Design review of a nanobody against bacterial peptide deformylase

The starting design was a 126-residue nanobody that lay against bacterial peptide deformylase mainly through its CDR2 and CDR3 loops. All structures and outcomes here came from a structure prediction model and may not reflect real binding. Residues are numbered sequentially along each chain, not by an antibody scheme.

Target sequence: MKEPLPMINPTIISHLDETEKGWEGCLSVPGIRGQVPRYREIEVEYGDRHGNIHRQVFTDFVARIVQHEADHLNGIVFVDRVETTRDLVTEQEYQKLISVD

Starting design: QVQLQESGGGLVQAGGSLRLSCAASGSIFSTSAMGWYRQAPGKEREFVAGIDPDGSPNYADSVKGRFTISRDNAKNTVYLQMNSLKPEDTAVYYCAVIVITLYTGGSKLLPETDYWGQGTQVTVSS

Computed backbone of the complex, before any changes:
């Protein structure tokens, strides 16, 4: 079926050691963005709406998204994951960083 | 049901610039991550750039510093500004929707075929 598949109770069961920093933001932390290290590759175990269990590997951008969202299920936000507060910027500073000036 | 239409491709000399656009139909655009992927002849489709619903971008290493992804939620459109183009950037570029919906204990997964555009050709001559 071509509709999006929900991931119920996702758990990251394994990952490669390699991480990459990338920009993240979140509506629950308005006005702040950060360079957040995430694993480049993860394996996730999850249920579907019928109770079947799936395992799937995600890489790069999608792996980052899944890690970000899985953290939310555990009460963790991207600010909790930065290596140093120097990796956090305000939205105004972020816009300066991504613009050509 | 989502339909995506890419535009802005073409022939350009190395060092030049192009701006790709992807217009989306449907109401899920503003809550979804959007991505650009590309496929050169004889190669697998590869990630180029992505942008989450709040505008945070991410790039493949090969395009960092040269490409910029952005989104305009009012127009249901995602853009890819491509500067300093190289012959290695020659490919068909595809827009994709990555639907991310936070359920009680769930999220939606990777784009499927119905969430891909038709593609737009970018050719960079040396």
């Amino acid at each position: 079926m071509k509709e999006p598949l929900p991931m119920i109770n996702p758990t990251i069961i394994s990952h490669l050691d390699e991480t990459e920093k990338g920009w993240e933001g979140c509506l629950s932390v308005p006005g702040i963005r950060g360079q957040v290290p995430r694993y480049r590759e993860i394996e996730v175990e999850y249920g579907d709406r019928h109770g079947n269990i799936h395992r799937q590997v995600f890489t790069d951008f999608v792996a980052r998204i899944v890690q970000h969202e899985a953290d939310h299920l555990n009460g963790i936000v991207f600010v909790d994951r930065v290596e140093t507060t120097r990796d956090l910027v305000t939205e105004q500073e972020y816009q300066k960083l991504i613009s050509v000036d | 049901q989502v339909q995506l239409q890419e535009s802005g491709g073409g022939l350009v000399q190395a060092g030049g610039s192009l701006r790709l656009s992807c217009a989306a139909s449907g109401s899920i655009f503003s809550t979804s991550a959007m991505g650009w992927y590309r496929q050169a002849p004889g190669k697998e489709r590869e990630f180029v750039a992505g942008i989450d619903p709040d505008g945070s971008p991410n790039y493949a290493d090969s395009v960092k510093g040269r490409f910029t992804i952005s989104r305009d939620n009012a127009k249901n459109t995602v853009y890819l500004q491509m500067n300093s183009l190289k012959p290695e950037d020659t490919a068909v570029y595809y827009c994709a929707v990555i639907v991310i919906t936070l359920y009680t204990g769930g999220s939606k997964l990777l784009p499927e075929t119905d969430y891909w555009g038709q593609g737009t050709q970018v050719t960079v001559s040396s």

CDR2 ran along target residues Trp23 to Cys26, making hydrogen bonds to their backbone and to nearby Arg33. The binder's Ala33, Phe47, Asn58 and Ile98 gathered around target Phe61. CDR3 continued along a helical face of the target, past Ile65, Glu69 and Leu73, and reached Pro4 and Leu5 near its N-terminus. Each variant was made from the best design so far, called the parent sequence.

The first variant was S56G/Y59F/L110D/Y115F. Ser56 had rested against target Trp23 and Glu24 and hydrogen-bonded to Gly25 and Arg33. Tyr59 and Tyr115 only grazed the target, and Leu110 had no consistent contact. Relative to the parent sequence, predicted affinity was lowered. The model could not place the binder reliably. Losing the serine hydroxyl is a plausible cause, though the four mutations cannot be separated.

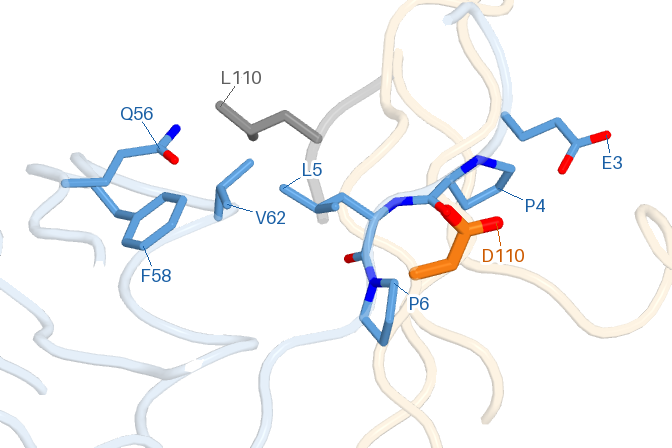
L110D superposed on the parent pose near target Pro4, Leu5 and Pro6, with the old side chain gray, the new one orange and target residues blue. Only one of the repeated predictions is pictured each time, with dashes for its possible hydrogen bonds; some don't hold up in repeat predictions, and the text doesn't count them.

In I100T/S107N, the residues replaced were Ile100, which lay against target Ile65 and Glu69, and Ser107, which brushed target Pro6. The predicted effect on binding was a reduction, and no dependable pose emerged. Threonine may have offered the helix too little nonpolar surface, but it was not tested alone.

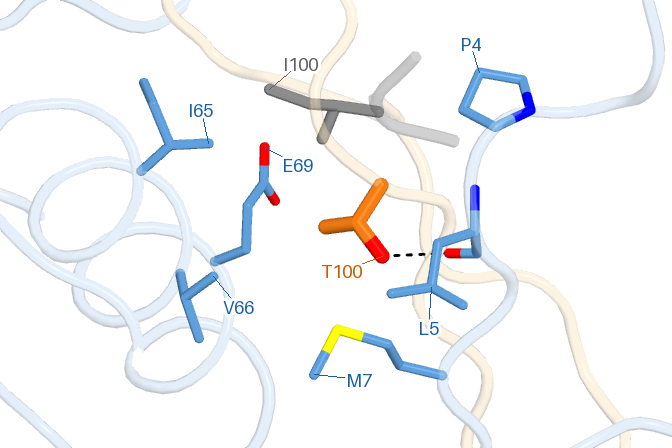
I100T with target Ile65, Val66 and Glu69.

G105Y/G106N replaced two CDR3 glycines at the edge of target Ile8 and Asn9. Modelled binding deteriorated, and the binder's placement became uncertain. Glycine allows backbone angles that other residues resist, so the loop may have needed one or both to turn.

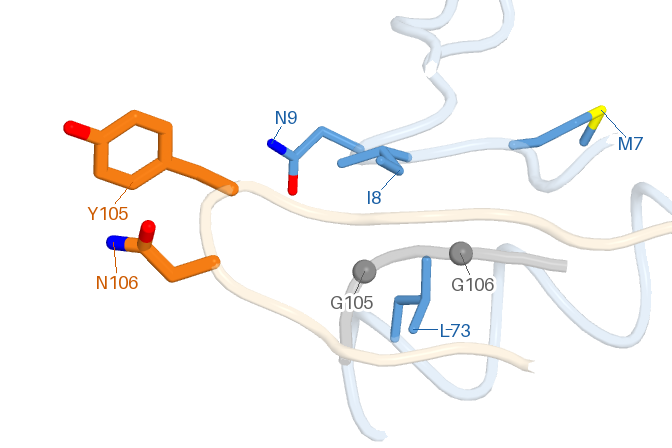
G105Y/G106N superposed on the parent pose beside target Ile8 and Asn9.

G55E changed a CDR2 glycine whose backbone hydrogen-bonded to target Arg33. It was predicted to make binding weaker, again without a trustworthy pose. Glutamate could in principle pair with the arginine, but preserving the shape of the turn probably mattered more.

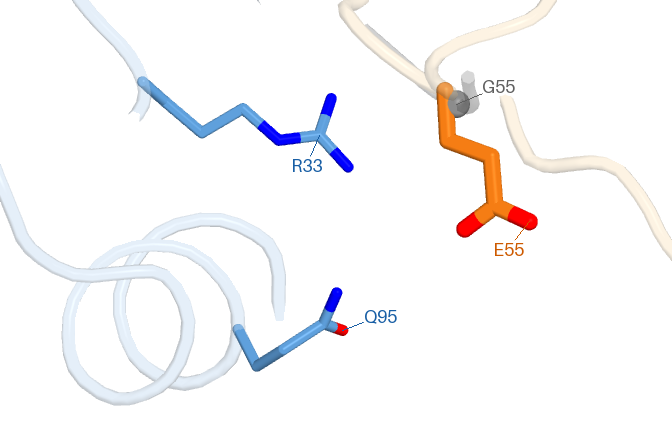
G55E with target Arg33 and Gln95.

Next came D54E/T101K/S107N/P111L. Asp54 had touched target Gly25 and hydrogen-bonded to Cys26 and Arg33. Ser107 skimmed target Pro6, while Thr101 and Pro111 had no regular partners. With these mutations applied, expected binding went up, and the variant became the parent sequence.

The pose shifted. Glu54 kept the backbone bond to target Arg33, Lys101 formed a salt bridge with target Glu69, and Asn107 bonded to target Asn9 through both backbone and side chain. Leu111 settled against target Met7 and Phe58. The backbones of Leu109 and Leu111 bonded to those of target Met7 and Leu5, respectively, pairing CDR3 with the target's strand. Proline lacks an amide hydrogen, so its removal plausibly helped this pairing, although no single mutation can be credited. Some contacts were lost, including the bond from Gly55 to target Arg33.

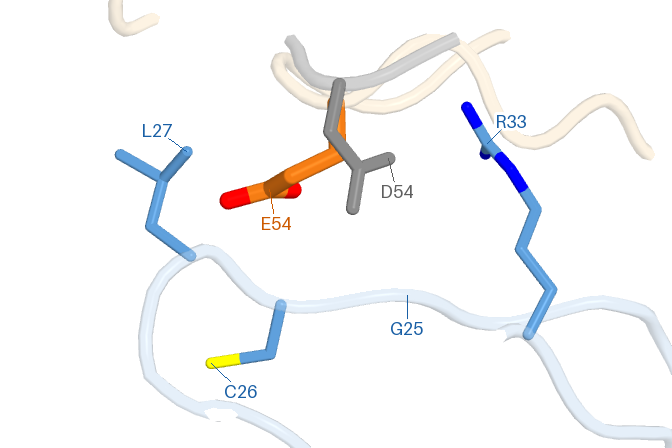
D54E with target Gly25, Cys26, Leu27 and Arg33.

E54N/I100V revisited two positions. Glu54 lay against target Gly25 and Cys26 and bonded to Arg33, while Ile100 had no stable contact in the shifted pose. Predicted affinity rose, and both mutations were kept. Asn54 added a hydrogen bond to the backbone of target Gly25, Val100 met target Ile65 and Glu69, and Ile98 regained target Ile65. The shorter side chains may have let both loops seat more closely, but their separate contributions are unknown.

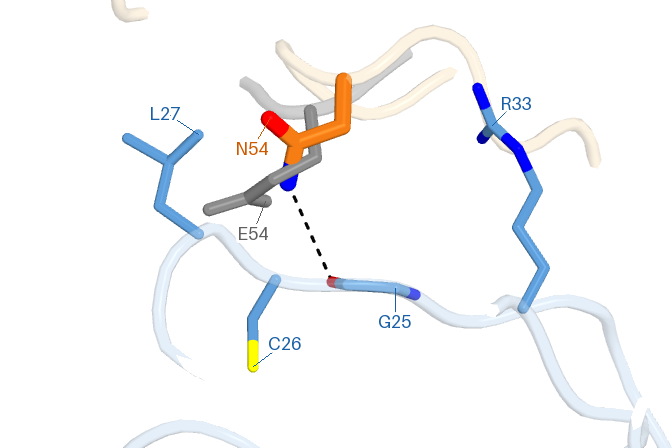
E54N with target Gly25, Cys26 and Arg33.

D52P altered a CDR2 residue in only marginal contact with target Gly25 and Phe61. Computed affinity was sharply lowered, and the model found no convincing arrangement. Proline restricts the backbone and removes a hydrogen-bond donor, so it probably distorted the loop carrying Asn54, Ser56 and Asn58.

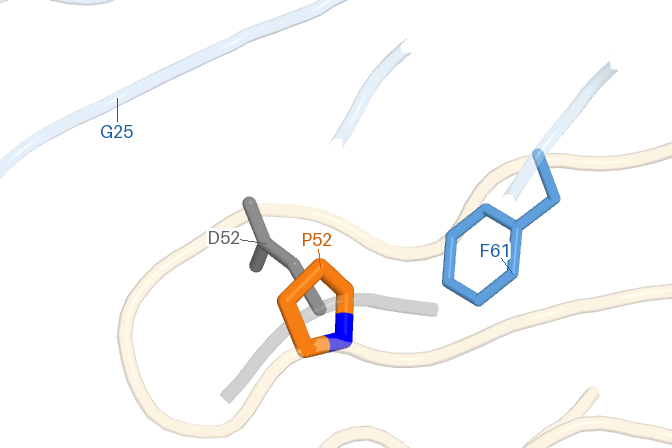
D52P with target Gly25 and Phe61.

K108V replaced a lysine that leaned on target Ile8. The predicted effect was an improvement, and the mutation was carried forward. Val108 touched both Pro6 and Ile8 of the target. Valine is nonpolar and favors an extended backbone, which likely suited a position paired with a strand and facing two hydrophobic side chains.

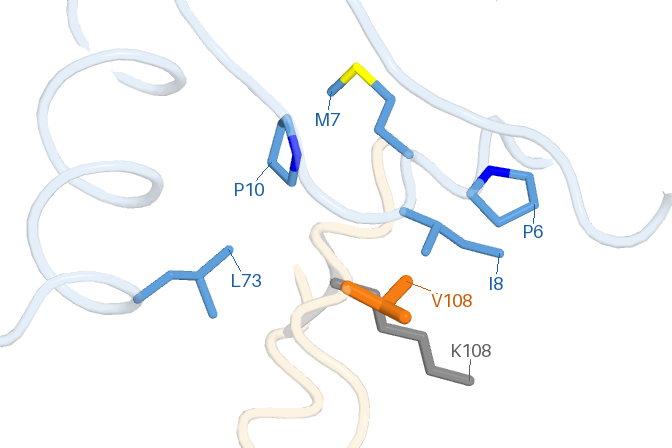
K108V with target Pro6, Met7 and Ile8.

E112W changed a glutamate resting on target Pro4. Modelled binding deteriorated greatly. Trp112 still touched Pro4 but gained no partner, while Asn58, Leu102 and Asp114 lost contacts with target Gly22, Glu69 and Lys2, respectively. The bulky ring may have disturbed the seating of the whole binder.

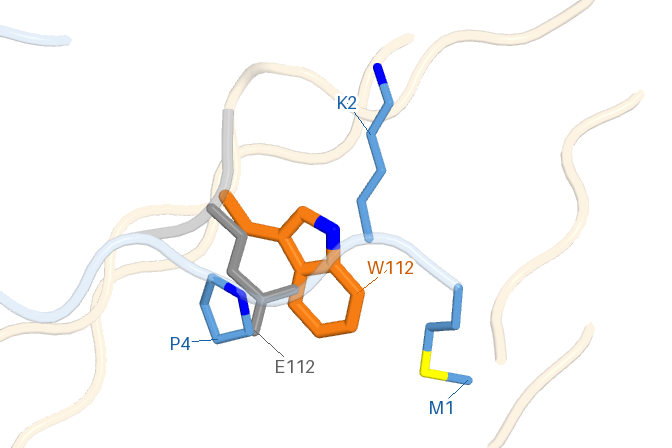
E112W with target Met1, Lys2 and Pro4.

D114W replaced the aspartate beside target Lys2. It was predicted to make binding much weaker. Trp114 contacted target Val62 instead, Val108 left target Pro6, and Asn58 lost both its contact with target Gly22 and its hydrogen bond to the Trp23 backbone. Accommodating the ring near the helix apparently came at the expense of contacts elsewhere.

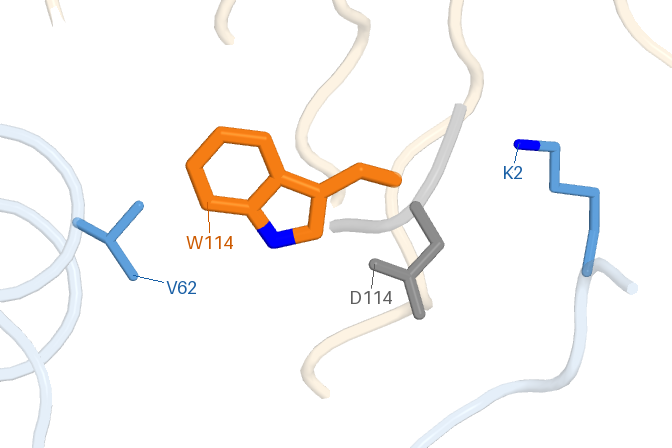
D114W with target Lys2 and Val62.

M34I/N107W combined a CDR1 position that scarcely reached target Phe61 with the asparagine bonded to target Asn9. Expected binding went down steeply. Ile34 remained peripheral, while Trp107 lay against target Ile8 and made none of the bonds to Asn9. Asn58 again lost its bond to target Trp23, although Asp114 gained a salt bridge with target Lys2. The missing Asn9 bonds are the likelier cause, but M34I may also have affected the nanobody's core.

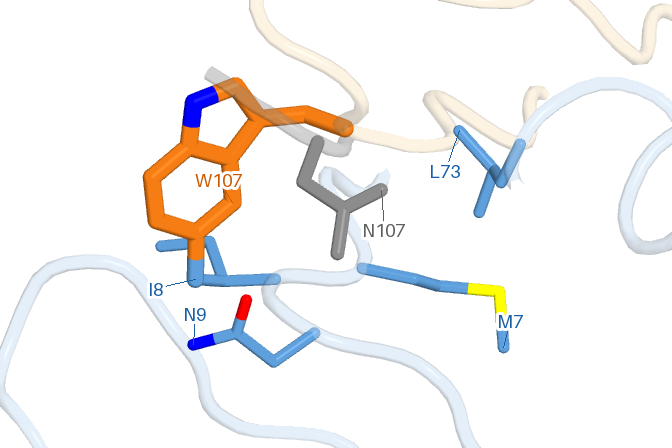
N107W with target Met7, Ile8 and Asn9.

I98W enlarged a residue in contact with target Phe61 and Ile65. Predicted affinity fell a long way. Trp98 retained Phe61 but touched target Val62 in place of Ile65. This hydrophobic patch seems to have suited a compact branched side chain better than a broad ring.

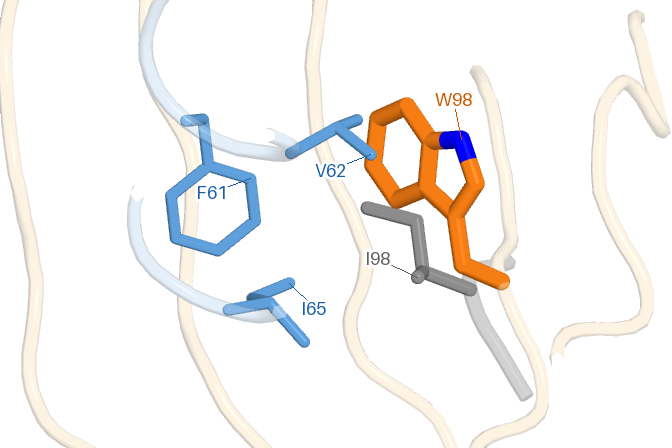
I98W with target Phe61, Val62 and Ile65.

D114Y returned to the aspartate next to target Lys2. Predicted affinity was neither clearly raised nor lowered, and the parent sequence was retained. Tyr114 stayed against Lys2. New contacts with target Gly25, Leu5 and Lys2 appeared elsewhere, while Asn58 and Ile98 lost target Phe61. The position therefore did not seem to require a negative charge. Tyrosine may have been tolerated better than tryptophan because it stayed by the N-terminus.

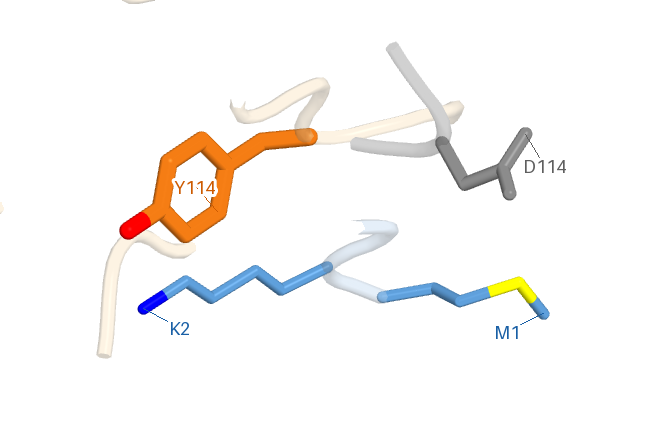
D114Y with target Met1 and Lys2, the parent binder superposed on the variant's pose.

V108T changed the valine lying across target Pro6 and Ile8. The computed effect on binding was a reduction. Thr108 made only glancing contacts there. Threonine has nearly the shape of valine, with a hydroxyl replacing a methyl, so the result suggests that nonpolar character mattered beyond branching alone.

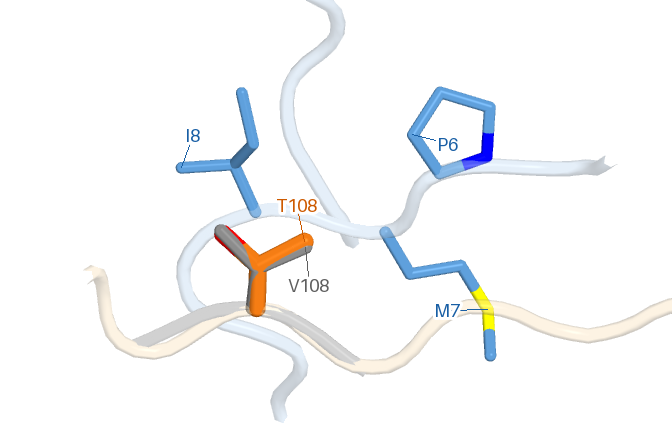
V108T with target Pro6, Met7 and Ile8.

In V100Y/E112Q, the outgoing valine touched target Ile65 and Glu69, and the outgoing glutamate touched target Pro4. Modelled binding improved, and this became the parent sequence. Tyr100 kept both helix contacts. Gln112 hydrogen-bonded to the backbone of target Lys2 and lay against Glu3 and Pro4, while Asn107 also reached target Leu73. Glutamine can donate a hydrogen bond and avoids repulsion from Glu3, and tyrosine may have covered more of the helix. Either or both could explain the gain.

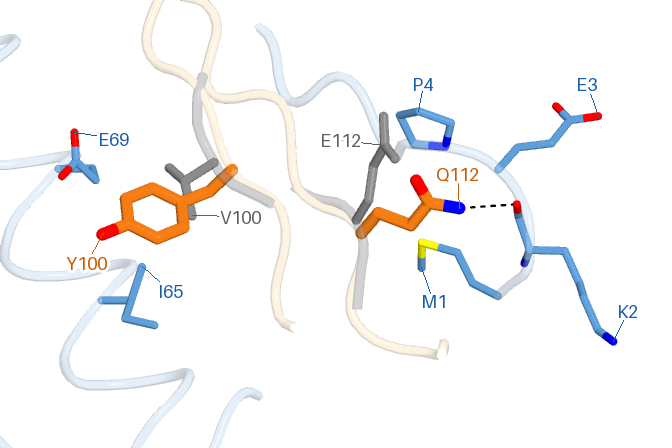
V100Y/E112Q with target Lys2, Glu3, Pro4, Ile65 and Glu69.

Y100H replaced the tyrosine against target Ile65 and Glu69. It was predicted to make binding far weaker. His100 held no lasting contact, Ile98 lost target Ile65 as Val99 moved onto it, and Asn58 lost its bond to target Trp23. Because the smaller valine had made contact here, histidine's polarity is a likelier explanation than its size.

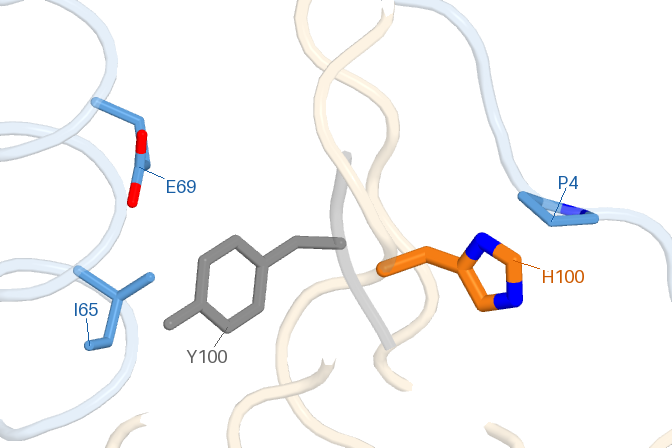
Y100H with target Pro4, Ile65 and Glu69.

The best design overall was the V100Y/E112Q variant, which differed from the start by D54N/I100Y/T101K/S107N/K108V/P111L/E112Q. Its predicted binding was far better than that of the starting design, and its interface was modelled with confidence.

Final design: QVQLQESGGGLVQAGGSLRLSCAASGSIFSTSAMGWYRQAPGKEREFVAGIDPNGSPNYADSVKGRFTISRDNAKNTVYLQMNSLKPEDTAVYYCAVIVYKLYTGGNVLLLQTDYWGQGTQVTVSS

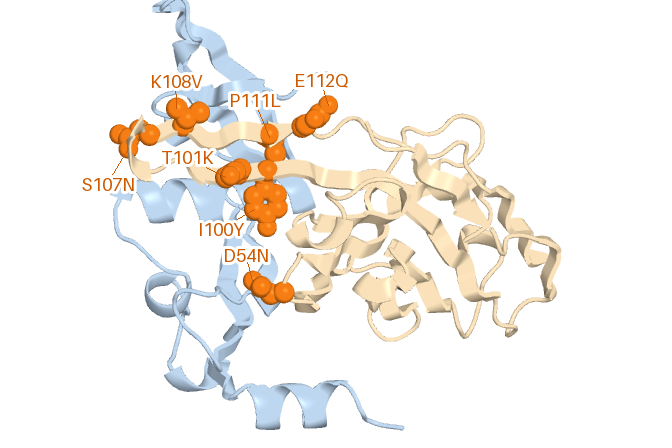
The final complex, with the target pale blue, the binder pale orange and side chains that differ from the start shown as orange spheres.

The predictions favored a binder that paired CDR3 with the target's N-terminal strand, with the backbones of Asn107, Leu109 and Leu111 bonded to target Asn9, Met7 and Leu5. Along this stretch they favored a small nonpolar side chain at 108 over target Pro6 and Ile8. The best design also had leucine at 111 against target Met7 and Phe58, and neutral amides at 107 and 112, though these were introduced only in combinations. On the helical face, compact Ile98 covered target Phe61 and Ile65, position 100 suited a largely hydrophobic residue such as valine or tyrosine, and Leu102 reached target His72 and Leu73. The Lys101 salt bridge was not among the final contacts.

In CDR2, the predictions favored an undisturbed turn, with small polar residues at 54, 56 and 58 bonding to target Arg33 and the Trp23 backbone. They disfavored proline at 52, glutamate at 55, threonine at 108, histidine at 100 and the joint replacement of Gly105 and Gly106. Every variant that introduced tryptophan, at 98, 107, 112 or 114, was predicted to bind much more weakly, so added bulk was a poor substitute for backbone pairing and closely fitted side chains.